Client: Which surface of my target, the PrcB C-terminal domain from Fontimonas thermophila, does this minibinder cover?

Target: MMLVAAVTACGWNRWLWRGTPLQAVELGRAQLCADGQDGVRVRWFDTAADVRLWQQQTGVDLRLKTIPERGRYVLIELGQRNTGGYGIAVSREARLLGTTLHLYATFFAPAPGAMTVQMITSPCVLVHLPEADFAAIEVYDQEGRLRASANRPG

Starting binder: QSRIEQIQQRFSSVFSLLDLLEDSDDDDDLDEIAEYREELQESFDKFQKAKRKKKKGKKGKGKLSPRMYDKASDNAERVLDRLEEKLEKLQQ

Co-folded model of the target and the binder:
């Protein structure tokens, strides 16, 4: 006597489903990413070669030691900041809900009074995930707010 | 400012300090900074997991008990205390 199909459209369903856990691993980061846009952006690369090409074309140095040749490569860009010390720490526990990857992050900032480099920065971080069939990415911050999303290009 | 918010701010500040130190002049400390970052990341992952379970499971079976939640906060503060001290020494 379990008729449960009728309520799947409610907003509270987001509280009940967990999706498939995926391990997200930071591969590298940079303080001066190419376009320095105003807001948080997420994008991805299909291959390690695409990451290398992007670095070559933009001059961004993510300081990668190695790039796994299989999997997915997700770049999260913070946007322009007036000093150093800003960045993104991505939780290793990501989740795939349907065809949407959920990444969870802390967008960090310098402590009050910290000595910082007094120059404009635009931090970003590259994250690797196992091969998985997702069509969209959503990045949530430490307060549970959606900060950026992207659909898979073409 | 709640205990959880204070812990979140401390994680933010320590991640920031690690990046500032990593970008500084002293290459001799890079292996040590990487070790501290790994330790911080592990503690952060555990704390965030506990925080998500508390917000999610008000009545559900998967929710953490109040005692387990306090333990996650205690553990996070212990790691933060240690790393803040170690990083302060690196700045000197």
């Amino acid at each position: 006597m379990m008729l449960v199909a009728a309520v799947t459209a409610c907003g509270w369903n987001r509280w009940l489903w967990r999706g498939t856990p995926l391990q997200a691993v930071e591969l590298g980061r940079a303080q001066l990413c190419a376009d320095g846009q105003d807001g948080v952006r997420v994008r991805w690369f299909d291959t390690a070669a695409d990451v290398r090409l992007w670095q070559q074309q933009t001059g961004v140095d993510l300081r990668l030691k190695t790039i796994p040749e299989r999997g997915r490569y997700v770049l999260i860009e913070l946007g322009q900041r007036n000093t150093g010390g800003y960045g993104i720490a991505v939780s290793r526990e990501a989740r795939l809900l349907g065809t949407t990857l959920h990444l969870y992050a802390t967008f960090f900032a310098p402590a009050p009074g910290a000595m910082t480099v007094q120059m404009i920065t635009s931090p970003c971080v590259l994250v690797h995930l196992p091969e998985a069939d997702f069509a969209a990415i959503e990045v949530y911050d430490q307060e549970g707010r959606l900060r950026a999303s992207a659909n898979r290009p073409g | 400012q709640s205990r959880i918010e204070q812990i979140q701010q401390r994680f933010s500040s320590v991640f920031s300090l690690l990046d500032l130190l990593e970008d500084s002049d002293d290459d001799d400390d890079l292996d040590e900074i990487a070790e501290y970052r790994e330790e911080l990341q592990e503690s952060f992952d555990k704390f965030q997991k506990a925080k998500r379970k508390k917000k999610k499971g008000k009545k559900g079976k998967g929710k953490l008990s109040p005692r387990m939640y306090d333990k996650a906060s205690d553990n996070a503060e212990r790691v933060l205390d240690r790393l803040e001290e170690k990083l302060e020494k690196l700045q000197q």

Consultant: A patch of strands and loops. The binder's first helix lies over the target's G85, A89 and F108, and its second runs past the target's S91, R92 and T106. All structures and outcomes here are computed predictions, untested by experiment.

Client: Could you check whether S13Q+F15I gives the target a stronger partner than the parent sequence?

Consultant: In the first helix, S13 touches the target's A111, and F15 rests against its A89 and F108. No, a far weaker partner is predicted, with no reliable docking. Losing the aromatic ring may matter, but the substitutions are confounded.

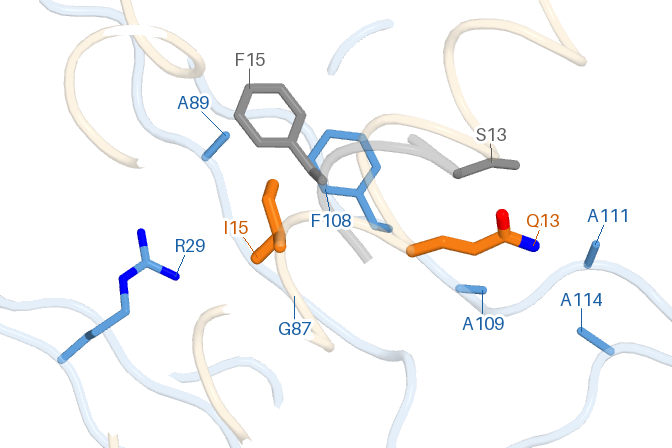
S13Q+F15I near the target's A89, F108 and A111, with old side chains gray, new ones orange and target residues blue. In every panel, a dashed line is a polar contact in that particular model; some don't hold up in repeat predictions, and the text doesn't count them.

Client: Before I order E22M+F44W, does it hurt binding?

Consultant: E22 grazes the target's R63, while F44, in the second helix, lies against its S91 and T106. Yes, predicted binding suffers badly, and the mutant finds no convincing position. Tryptophan may be too bulky, though E22M could contribute.

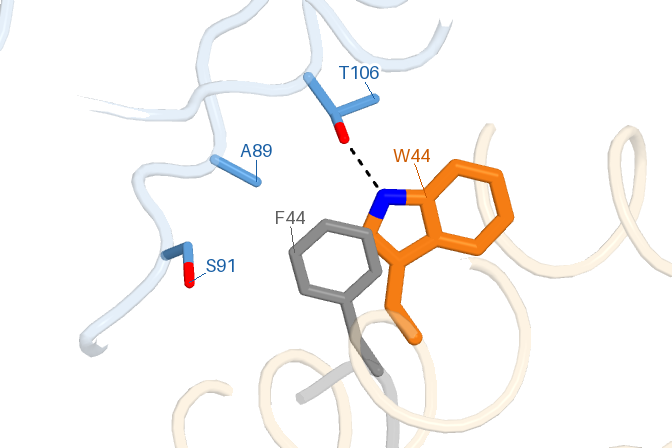
F44W beside the target's A89, S91 and T106.

Client: Is it true that L20P leaves binding unaffected?

Consultant: L20 nestles against the target's G85 and T116. No, binding is expected to drop sharply, with no dependable complex. Proline lacks a backbone NH, so it probably distorts the first helix while removing leucine's nonpolar reach.

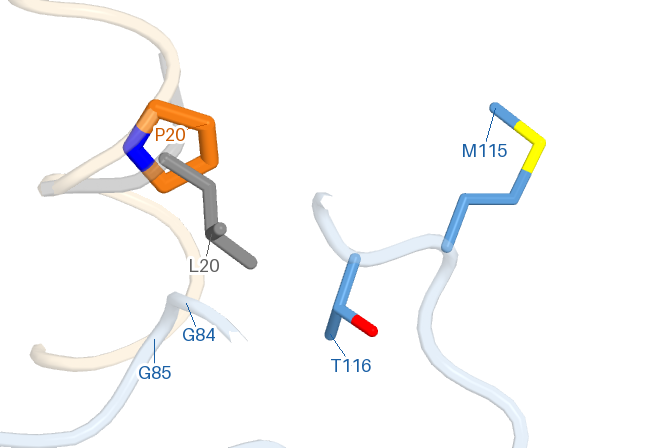
L20P overlaid on the parent's pose, near the target's G85 and T116.

Client: Does S13F+D45E improve recognition?

Consultant: S13 meets the target's A111; D45, in the second helix, forms a salt bridge with the target's R92 and hydrogen-bonds to its backbone. No, predicted recognition is much worse, and placement becomes uncertain. Glutamate keeps the charge but may overshoot that backbone; the bulky phenylalanine is another suspect.

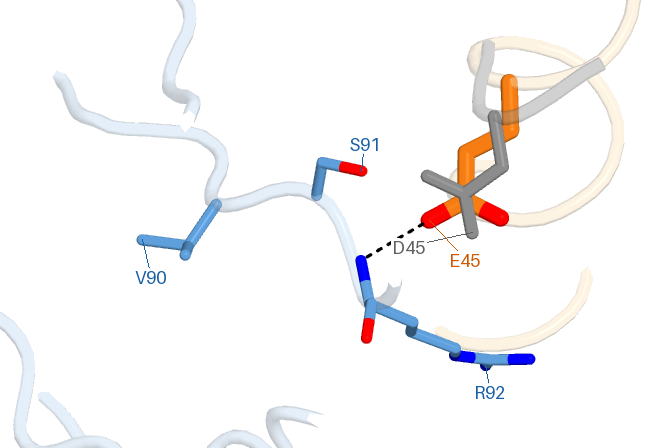
D45E beside the target's S91 and R92.

Client: Evaluate R52P+K56R: better, worse or equivalent?

Consultant: R52 pairs with the target's E93, K56 leans on its W15 and R18, and both sit near R18's like charge. A worse binder is predicted. Neither new residue keeps a lasting contact, and the binder shifts, gaining a salt bridge from D31 to the target's K65 but losing D23's to R63. Proline may disturb the second helix, though its effect isn't isolated.

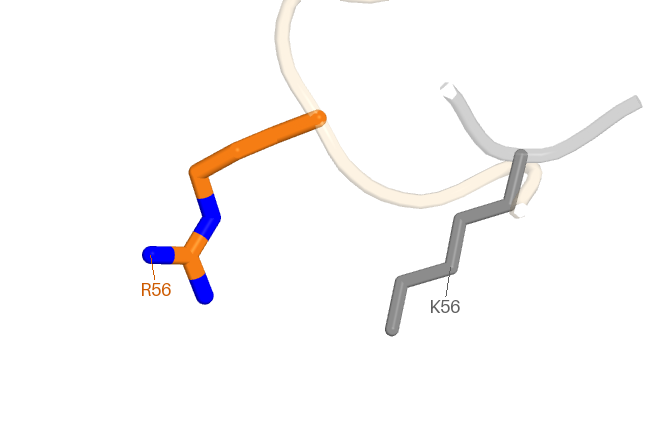
K56R with the old binder overlaid on the new pose, and no target residue near enough to draw.

Client: Is the D45N mutant worse at binding than the parent sequence?

Consultant: D45 holds the target's R92 by both side chain and backbone. Yes, far worse in the prediction, with no trustworthy arrangement. Asparagine is similar in size but neutral, suggesting that the carboxylate matters.

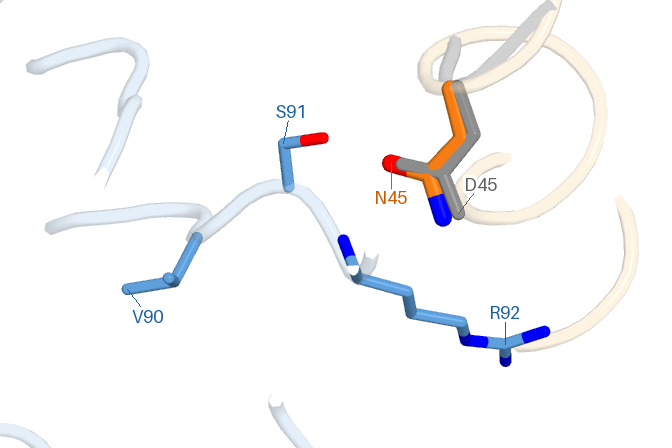
D45N overlaid on the parent's pose, near the target's S91 and R92.

Client: Would E38I+K51Y make a stronger partner?

Consultant: Both sit in the second helix: E38 forms a salt bridge with the target's R92, and K51 hydrogen-bonds to the backbone of its Q142. No, a much weaker one is expected, without a settled binding mode. Either polar link could be the costly loss.

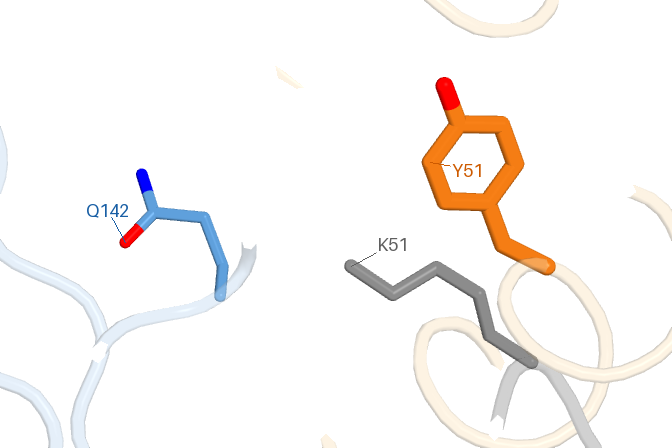
K51Y beside the target's Q142.

Client: Before D45P goes on the order sheet, does it harm binding?

Consultant: This again replaces the aspartate engaging the target's R92. Yes, modelled binding suffers greatly, and no credible complex emerges. Proline removes the carboxylate and probably strains the helix too.

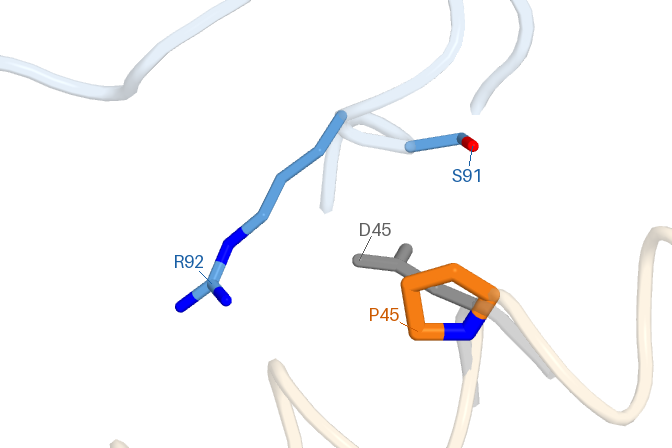
D45P overlaid on the parent's pose, near the target's S91 and R92.

Client: Would E22D+R37F leave binding unchanged?

Consultant: E22 skims the target's R63, and R37 sits close to its similarly charged R29. No, predicted binding drops. D22 still skims R63 and F37 settles against R29, but the binder moves: S12 leaves the target's F108, and F15 trades the target's A89 for G85. That displacement may outweigh any relief from repulsion.

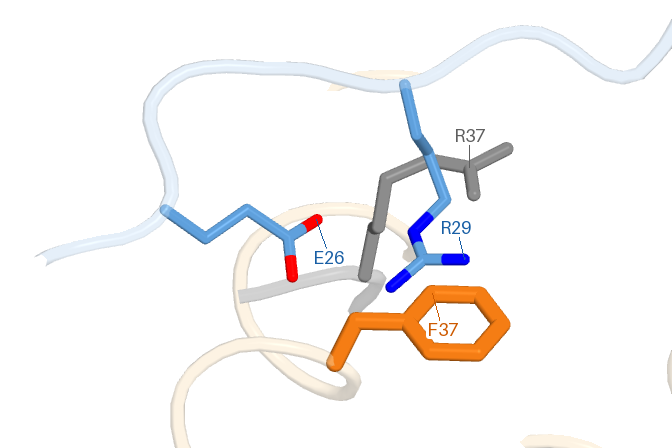
R37F near the target's E26 and R29, with the old binder overlaid on the new pose.

Client: Does F15I alone confer better recognition?

Consultant: F15's ring contacts the target's A89 and F108. No, computed recognition worsens greatly, leaving no reliable fit. This substitution could therefore account for the earlier paired result by itself. Short, beta-branched isoleucine probably cannot fill the ring's space.

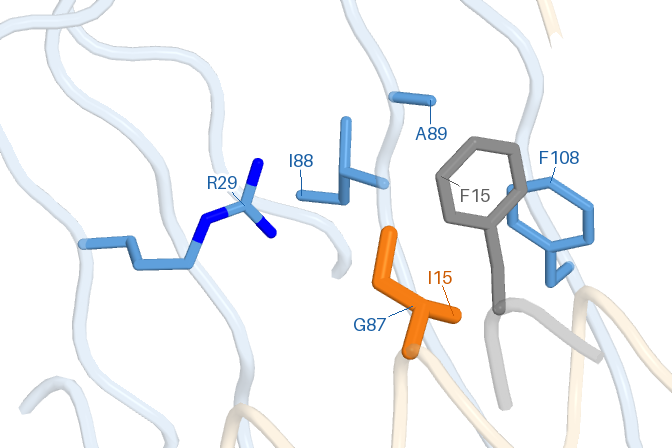
F15I beside the target's A89 and F108.

Client: How does F15L rate: better, worse or equivalent?

Consultant: It replaces the same ring against the target's A89 and F108. A far worse binder is predicted, again with uncertain docking. Leucine is nonpolar and suits helices, so the missing feature is probably phenylalanine's broad aromatic face.

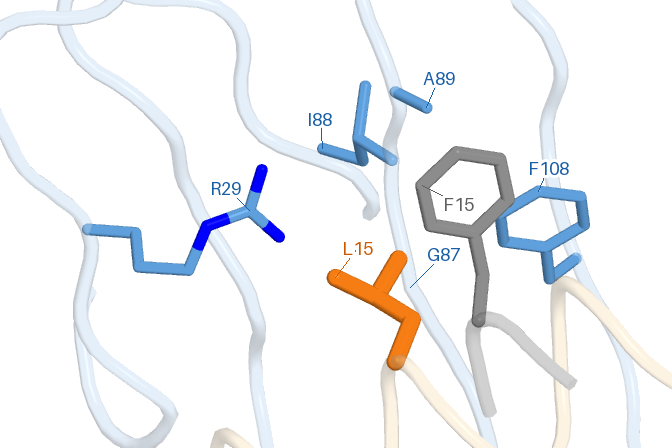
F15L beside the target's A89 and F108.

Client: Does D45Y+K55V bind worse than the parent sequence?

Consultant: D45 engages the target's R92, while K55 only brushes its E143. Yes, much worse by prediction, with no well-defined complex. Replacing the small acid with a large ring fits the other losses at position 45, although K55V isn't cleared.

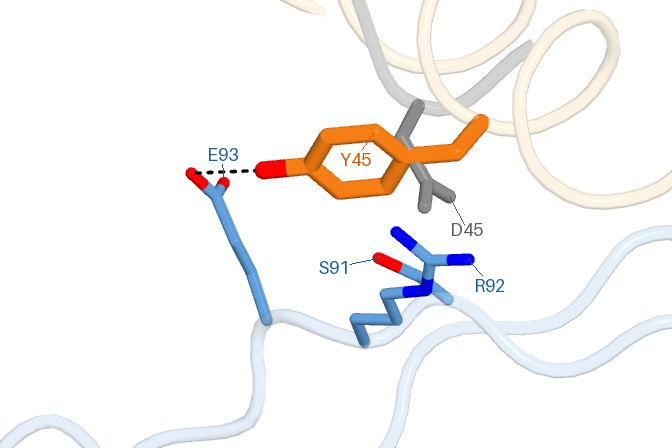
D45Y near the target's S91, R92 and E93.

Client: Could you check whether Q8E+K51R yields a stronger partner?

Consultant: Q8, in the first helix, lightly touches the target's Q142, whose backbone accepts a hydrogen bond from K51. No, a far weaker partner is predicted, and it cannot be placed with confidence. The contacts don't explain so large a loss from such modest substitutions.

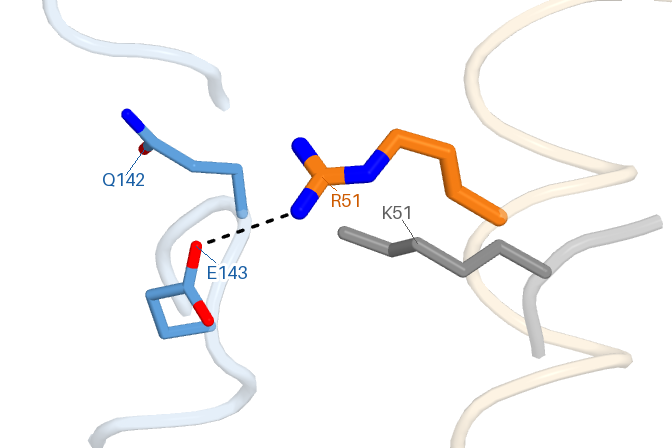
K51R near the target's Q142 and E143.

Client: Before I order F44H, will it hurt binding?

Consultant: F44 lies against the target's S91 and T106. No, it is predicted to help, so this mutant becomes the parent sequence. H44 hydrogen-bonds to T106, although D45 loses its salt bridge to the target's R92. A compact polar ring probably suits these hydroxyl-bearing neighbors better than a nonpolar or bulkier one.

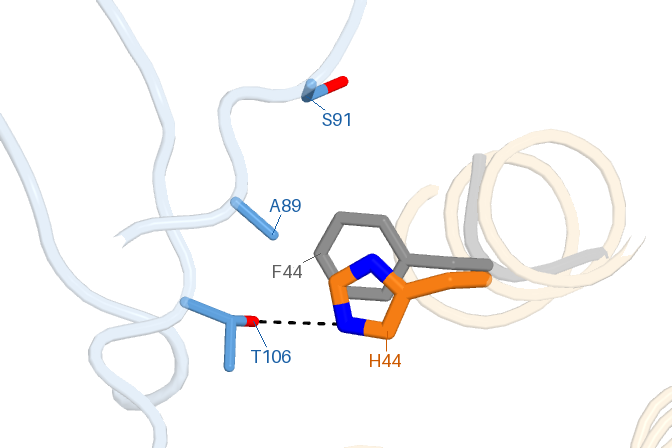
F44H beside the target's A89, S91 and T106.

Client: In this parent sequence, is it true that D45N has no effect?

Consultant: D45 now touches the target's S91 and hydrogen-bonds to its R92 backbone. No, binding is expected to drop. N45 merely rests against R92. The binder's E38 and K49 lose salt bridges to the target's R92 and E93, while R52 gains one to E93. Aspartate apparently matters even without its own salt bridge, perhaps as the better hydrogen-bond acceptor.

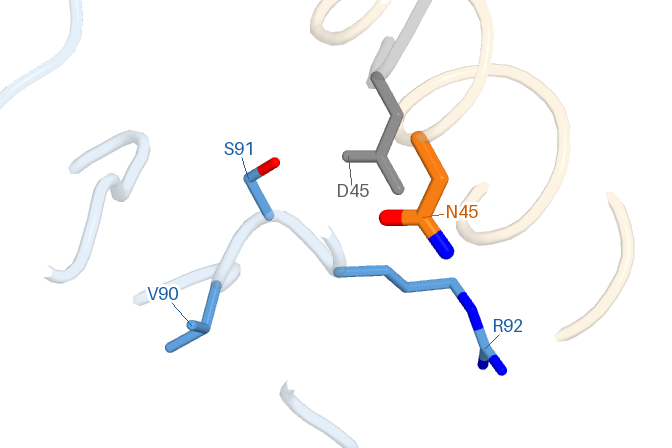
D45N near the target's V90, S91 and R92.

Client: Does S12I+A34E improve recognition?

Consultant: In the starting design, S12 touches the target's F108 and hydrogen-bonds to its A109 backbone, as it still does here; A34, in the second helix, has no persistent contact. Yes, predicted recognition improves, and both substitutions join the parent sequence. I12 lies against F108 without that hydrogen bond, and E34 stays clear of the target. The binder's S16 moves from F108 to A109 and D19 gains a hydrogen bond to the target's Q31, while Q8 and E38 lose polar links to the target's T106 and R92. Greater nonpolar coverage of F108 is plausible, but neither substitution can take sole credit.

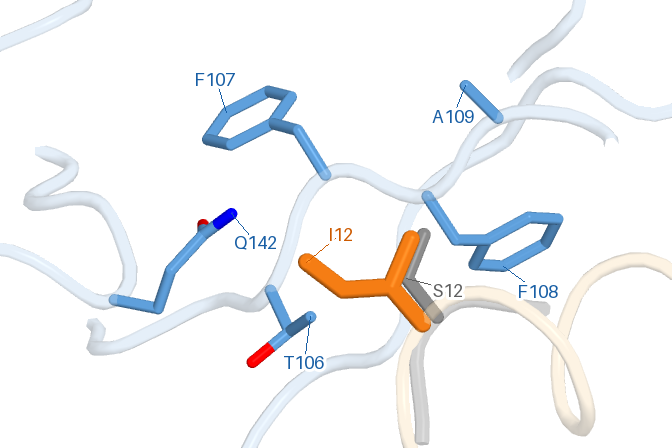
S12I beside the target's F108 and A109.

Client: Evaluate L30Y: better binder, worse or equivalent?

Consultant: L30, in the second helix, has no regular contact with the target. Roughly equivalent binding is predicted, so the parent sequence stays. Y30 just reaches the target's R63, probably too lightly to matter.

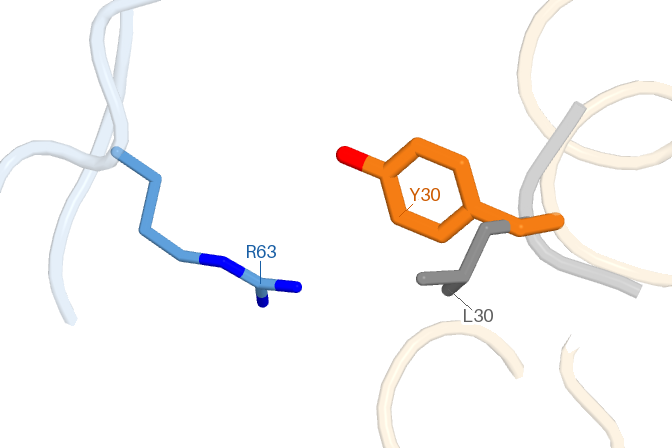
L30Y near the target's R63.

Client: Which design is best overall?

Consultant: The one carrying S12I+A34E+F44H. It is predicted to bind far better than the start, with a confidently modelled interface.

Final binder: QSRIEQIQQRFISVFSLLDLLEDSDDDDDLDEIEEYREELQESHDKFQKAKRKKKKGKKGKGKLSPRMYDKASDNAERVLDRLEEKLEKLQQ

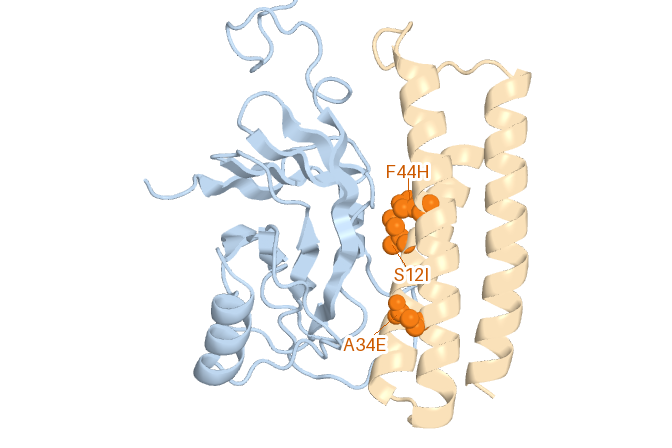
The final complex, with the target pale blue, the binder pale orange and side chains that differ from the start as orange spheres.

Client: So what does this target want from a binder?

Consultant: The predictions favor nonpolar coverage from the first helix: aromatic F15 against the target's A89 and F108, L20 against its G84, G85 and T116, and possibly a branched side chain like I12 on F108. Polar contacts surround these. S16 hydrogen-bonds to the target's G85 backbone, and the acids D19 and D23 pair with its R29 and R63, though none of those binder residues is varied here.

On the second helix, they favor a compact polar ring, H44, bonding to the target's T106, and a short acid, D45, bonding to its S91 and R92 backbone. They argue against isoleucine or leucine at binder position 15, replacing D45, and proline in the contacting helices. Tryptophan at 44 and substitutions at K51 also look risky, but that evidence comes only from paired changes.